Student: How does a small protein grip a surface where greasy isoleucines lie among acids, lysines and exposed backbone?

Tutor: It has to cover the hydrocarbon without stranding polar groups away from water. Here that surface belongs to serine acetyltransferase from Aliarcobacter butzleri, and the binder has 70 residues. Every structure and every change in binding we discuss is a model's prediction, with nothing measured.

Student: The target sequence is: MFKDLLNILRIEKKNYIQDKNLFLVYLIEPRFRVNVYFRLGKYLSTKKNIFAKIYKKYLQNLLMIKYGFHTTFDVQIGIGLRIVHLGGINIHGNAIIGENFTVLDNVSIGQAKRRDGENVPTIGNDVYVGSCSKIVGKIKVGDNVTIGTMTLVNKDVADNQTVVGIPFKVISQ

The starting binder is: MSPKVRRAFNRKKRELSRIIRDRERDDDRGRRVRDIEYYMYDKGNGLYTFKARYRDSNGNTWSYYMFAFV

Structure prediction before any mutation:
Amino acid sequence: MFKDLLNILRIEKKNYIQDKNLFLVYLIEPRFRVNVYFRLGKYLSTKKNIFAKIYKKYLQNLLMIKYGFHTTFDVQIGIGLRIVHLGGINIHGNAIIGENFTVLDNVSIGQAKRRDGENVPTIGNDVYVGSCSKIVGKIKVGDNVTIGTMTLVNKDVADNQTVVGIPFKVISQ
Amino acid sequence: MSPKVRRAFNRKKRELSRIIRDRERDDDRGRRVRDIEYYMYDKGNGLYTFKARYRDSNGNTWSYYMFAFV
Repeated sequence: MFKDLLNILRIEKKNYIQDKNLFLVYLIEPRFRVNVYFRLGKYLSTKKNIFAKIYKKYLQNLLMIKYGFHTTFDVQIGIGLRIVHLGGINIHGNAIIGENFTVLDNVSIGQAKRRDGENVPTIGNDVYVGSCSKIVGKIKVGDNVTIGTMTLVNKDVADNQTVVGIPFKVISQ
Repeated sequence: MSPKVRRAFNRKKRELSRIIRDRERDDDRGRRVRDIEYYMYDKGNGLYTFKARYRDSNGNTWSYYMFAFV
């Protein structure tokens, strides 16, 4: 329901600016505009009429071209999405991402092989992904994981780990 | 638990189960897929979060999360 959309956005607004109303944050904070368009696109995906389909397509293109946030509205991302830096973010529509996901710029989450569509990552709650990192393949990332800058994650990462590098190493747990 | 919340929980159990079994299908370890534990948390204002926890064929434990407004 549209009320549920607004409730999600009130929660996610607080990741950016806590002391201003929803409309003001939308106007002044481009990172929050991504949250608004993403959640609206998912809401429109529940509608069957042609106008909703057209507007959903517009939102998908707007997100990809203007905001560098490339995904489909099939992607499952829990409440609390936080974008620290915009641009170059690519998330495969089959990915499953938990609550309070924090993502920086130039992050890719997807398949390791071309045309490997269902072999994409599953990511838990409270995960942080640093700039220029790639999370690829049929792997699992646990809860409360920190992925550092320029990190290739191509194998499972357990809960509470911090990983960095190519190939990645666990540097704390 | 209200009947409405119970129905929502049952729907989310089925959805989480399908996702987990689909993701673990390559291992052909059917027994592990059948031992999924489900949790539901009331977050207030009609918001519920749902957790499915399971052990994969290698013995590692994983959790999947969803939410719904009820």

Each step edits the reference, the best design so far. The first is D22T. The binder's Asp22, in helix 1, sits near the target's Glu118, like charge beside like.

Tutor: The edit is predicted to be tolerated, with no real gain, so the reference stays. Thr22 only grazes Glu118. Perhaps the repulsion costs little to begin with.

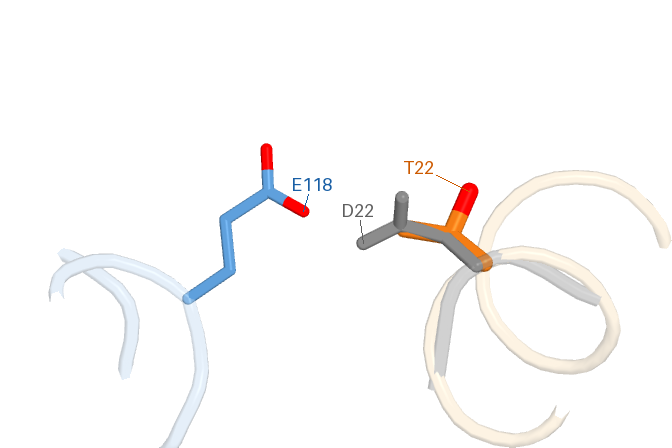
D22T beside the target's Glu118, with the old side chain gray, the new one orange and target residues blue. Only one of the repeated predictions is pictured each time, with dashes for its possible hydrogen bonds; the text follows the consensus of the predictions, so the two can differ.

Student: What about F67Q? Phe67, on binder strand 3, rests against the target's Ile8, Gly78 and Ile79.

Tutor: The calculation has no clear preference, and we keep phenylalanine. Gln67 hydrogen-bonds to the target's Ile79 backbone and Glu99, and the binder's Thr49 also bonds to Glu99. These polar contacts may offset the lost packing.

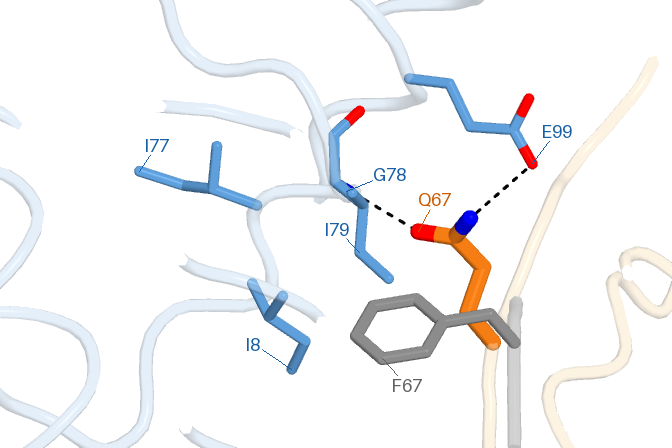
F67Q with the target's Ile8, Ile77, Gly78, Ile79 and Glu99.

Student: And W62F/F67R? Besides that phenylalanine, it changes Trp62 on strand 3, which covers the target's Lys140, Gly142, Asp156 and Val157.

Tutor: This pair is far less likely to bind, by the model, which cannot place the binder reliably. A smaller ring may cover too little, or arginine's charge may sit badly among isoleucines. We can't tell which.

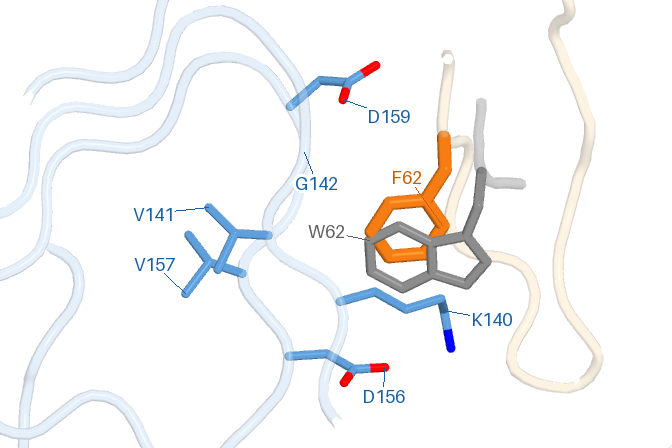
W62F with the target's Lys140, Val141, Gly142, Asp156, Val157 and Asp159.

Student: E37R/M40A alters two residues on binder strand 1, neither in lasting contact with the target.

Tutor: Together they are predicted to be advantageous, and they enter the reference. Both positions remain out of contact, but the binder's Thr49 gains a hydrogen bond to the target's Glu99, and binder Asp56 a salt bridge to target Lys140. The effect looks indirect, and neither edit can be credited alone.

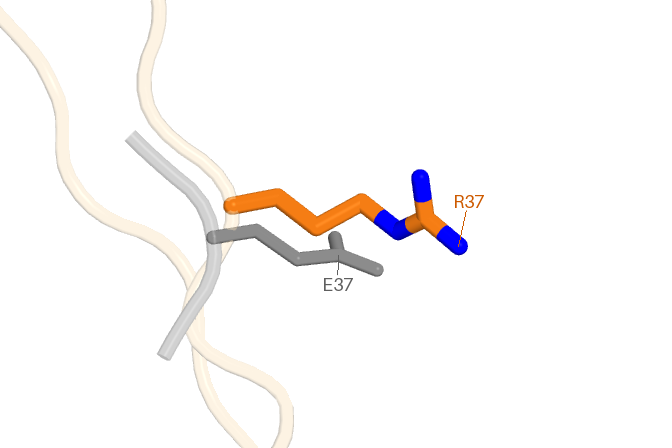
E37R, with no target residue close enough to draw.

Student: Next comes Y54D. Tyr54, on binder strand 2, just brushes the target's Lys140.

Tutor: It is strongly disfavored by the calculation, and no trustworthy complex emerges. So light a contact doesn't explain that. The ring may support the binder's own fold, and aspartate is a poor strand former.

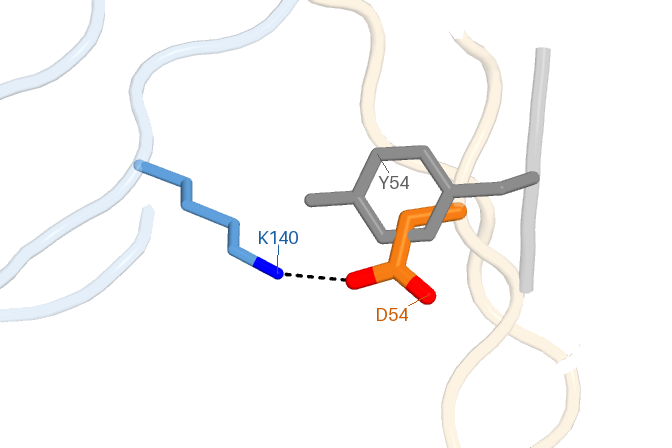
Y54D near the target's Lys140.

Student: How does F69Y fare? Phe69, on strand 3, lies against the target's helical Asp4, Asn7 and Ile8.

Tutor: The variant is less likely to bind, by the model, and is dropped. Tyr69 meets the same residues, so the contacts offer no clear reason. Its hydroxyl may lose water without finding a partner.

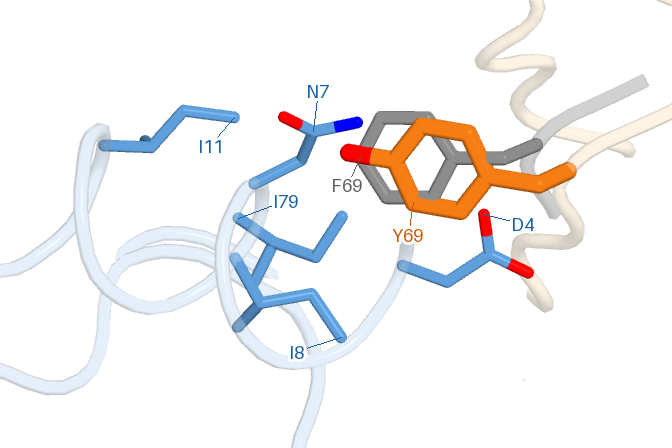
F69Y with the target's Asp4, Asn7, Ile8, Ile11 and Ile79.

Student: Then M66Q? The binder's Met66, on the same strand, skims the target's Gln76 and Glu99.

Tutor: The calculation favors it, and it joins the reference. Gln66 hydrogen-bonds to Gln76, while the binder's Arg23 settles against the target's Ile96. An amide plausibly suits these polar neighbors better than methionine does.

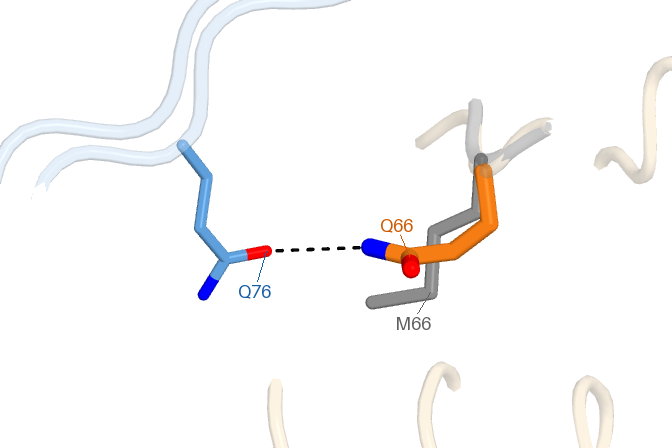
M66Q beside the target's Gln76.

Student: F69Y now returns on this reference, where Phe69 reaches the target's Ile79 as well as Asp4, Asn7 and Ile8.

Tutor: Here it is predicted to be severely damaging. Tyr69 keeps the helix contacts but loses Ile79. Elsewhere, binder Arg23 shifts from target Ile96 to Val120, and binder Trp62 picks up target Ala158. Both tyrosine results suggest that this spot prefers a ring with a nonpolar tip.

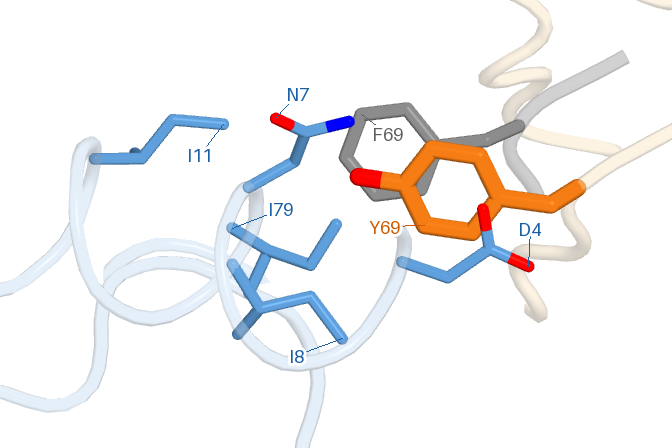
F69Y with the target's Asp4, Asn7, Ile8, Ile11 and Ile79.

Student: What of R23N? Arg23, in helix 1, bonds to the backbone of the target's Asn94 and leans on Ile96.

Tutor: It is predicted to be tolerated, though no better, so arginine stays. Asn23 hydrogen-bonds to the target's Thr122. The binder's Asp22 makes a backbone hydrogen bond with target Lys138, and Trp62 again reaches Ala158. These new contacts may compensate for the shorter side chain.

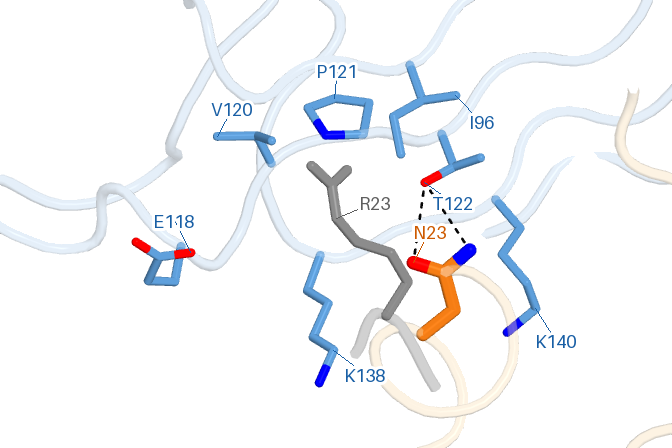
R23N with the target's Ile96, Glu118, Val120, Pro121, Thr122, Lys138 and Lys140.

Student: Next door is E24A. The binder's Glu24 forms a salt bridge with the target's Lys140.

Tutor: That edit is disfavored by the calculation. Ala24 hardly reaches the target's Lys138 and Lys140. Binder Arg25 pairs with target Asp156, and binder Tyr64 meets Lys140, but these apparently don't replace the lost charge pair.

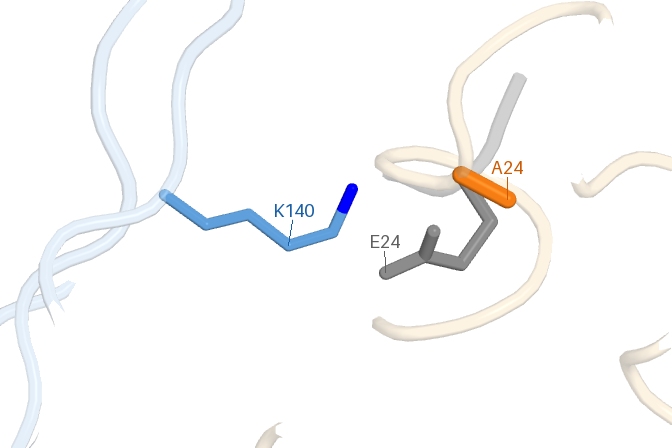
E24A beside the target's Lys140.

Student: Consider I19V/W62M. Ile19, in helix 1, lightly touches the target's Gln76 and Ile96, while Trp62 still spans Lys140, Gly142, Asp156 and Val157.

Tutor: The pair is predicted to be highly damaging, leaving the binder's placement uncertain. Methionine lacks tryptophan's broad, flat face, which makes it a suspect, but valine also shortens a side chain and is a weaker helix former.

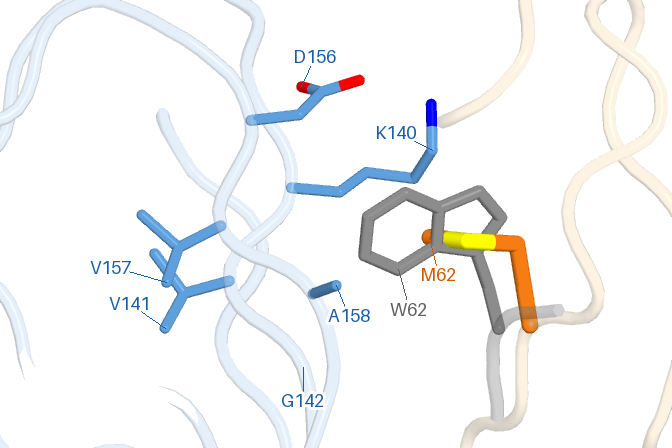
W62M, with the variant laid onto the earlier design's pose, among the target's Lys140, Val141, Gly142, Asp156, Val157 and Ala158.

Student: And R25M/L47A? Arg25, in helix 1, has no persistent target partner, and Leu47, on strand 2, sits against the target's Ile79.

Tutor: By the model, this variant is much less likely to bind. Neither new residue holds a contact, and binder Phe67 loses target Gly78. The binder's Lys43 gains a salt bridge to target Glu99, and Trp62 reaches Ala158. Uncovering Ile79 is a plausible cause, though R25M may contribute.

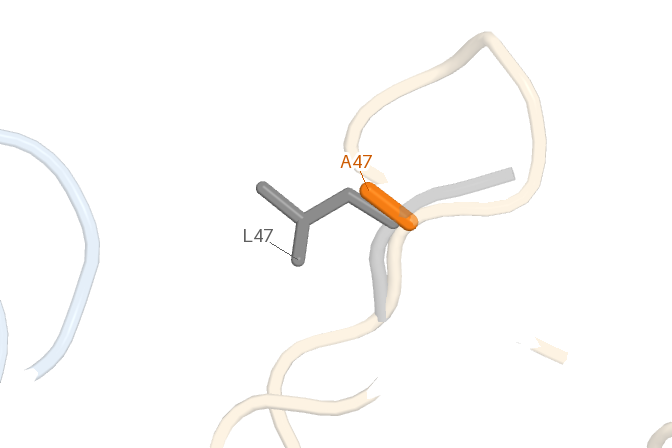
L47A, with the old binder laid onto the new pose and no target residue close enough to draw.

Student: In T49I/Y64F, both residues lose a hydroxyl. Thr49, on strand 2, nestles against the target's Glu99 and bonds to it. Tyr64, on strand 3, contacts the target's Thr122.

Tutor: The calculation heavily disfavors the pair and finds no dependable arrangement. Isoleucine cannot give Glu99 a side-chain hydrogen bond, which may matter, but the tyrosine hydroxyl could matter too.

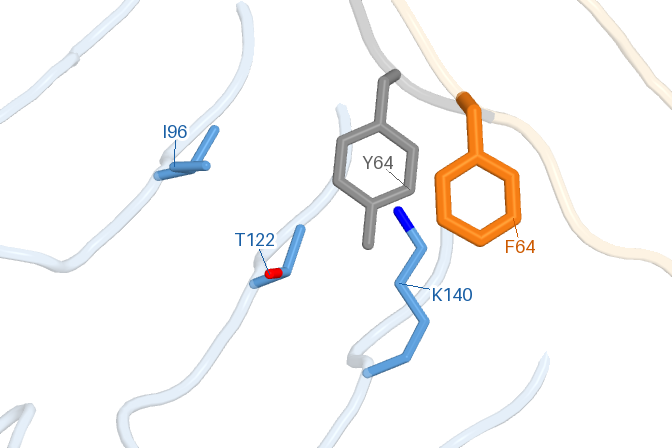
Y64F with the target's Ile96, Thr122 and Lys140.

Student: What happens with R31N? Arg31 lies in a binder loop, without a regular target contact.

Tutor: It comes out neutral in the prediction, and the reference is unchanged. Asn31 finds no partner either, consistent with a position that contributes little in this design.

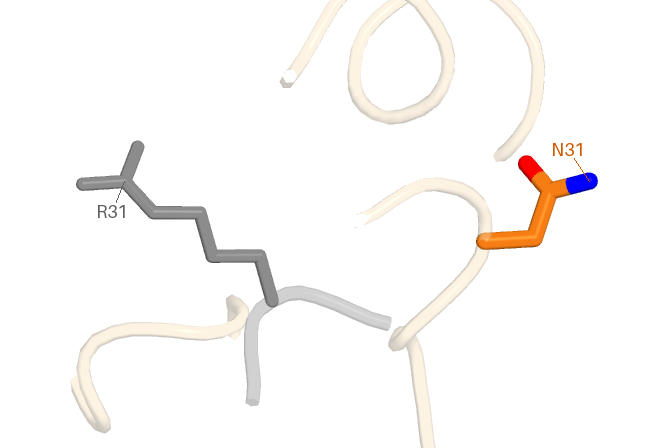
R31N, with the old binder laid onto the new pose and no target residue close enough to draw.

Student: E24Y/T49Y puts rings in place of the binder residues paired with the target's Lys140 and Glu99.

Tutor: That is predicted to be very damaging, with no credible binding geometry. Tyr24 lacks the negative charge, echoing E24A, and Tyr49 may be too bulky. Their shares can't be separated.

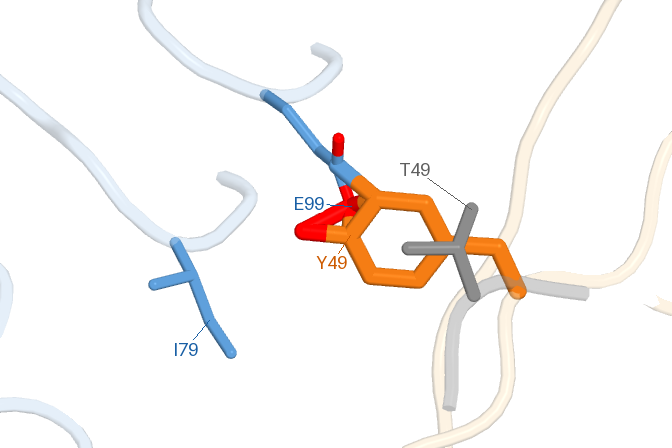
T49Y with the target's Ile79 and Glu99.

Student: How about I36L? Ile36 is in a binder loop and keeps no contact with the target.

Tutor: It is more likely to bind, by the model, and becomes the reference. Leu36 also stays clear of the target. Binder Tyr64 gains a hydrogen bond to target Lys140, while Gln66 loses its bond to Gln76. The moved branch may adjust the binder's own packing, but the contacts don't settle it.

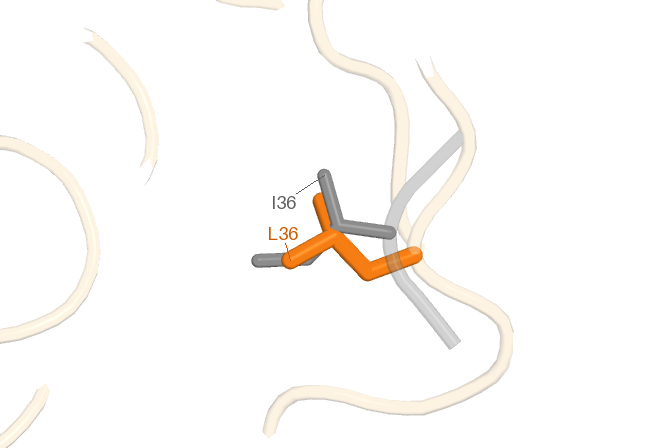
I36L, with no target residue close enough to draw.

Student: Which design is best overall?

Tutor: That one, carrying I36L/E37R/M40A/M66Q. It is far more likely to bind than the start, by the model, and its interface is predicted with confidence. Its sequence is: MSPKVRRAFNRKKRELSRIIRDRERDDDRGRRVRDLRYYAYDKGNGLYTFKARYRDSNGNTWSYYQFAFV

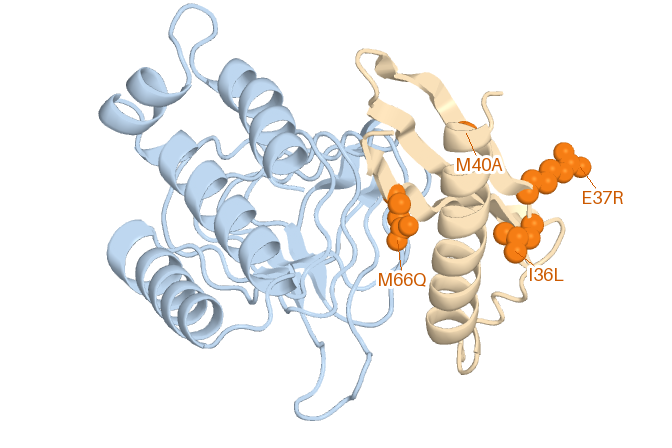
The whole final complex, with the target pale blue, the binder pale orange and side chains that differ from the start as orange spheres.

Student: So what does this target want from a binder?

Tutor: The predictions favor nonpolar cover for the target's Ile8 and Ile79, supplied by the binder's Leu47, Phe67 and Phe69. Around the target's Lys140, they favor an acid at binder position 24 and, judging from paired edits only, the broad ring of Trp62.

Hydroxyls complete the modelled interface: binder Thr49 bonds to target Glu99, Tyr64 to Lys140 and Tyr65 to Asp143, though that last position is untested. The binder's Arg23 and Arg29 bond to target backbone, and its Arg31 now pairs with target Asp156. Position 23 also accepts asparagine, and position 67 glutamine. At binder position 66, glutamine is preferred to methionine, even though its hydrogen bond doesn't persist.

The calculation argues against tyrosine at 69, aspartate at 54 and removing the acid at 24. It also disfavors the combinations that shrink Trp62 or Leu47, or enlarge Thr49. Residues with little or no target contact deserve care too, since editing them can move the prediction either way.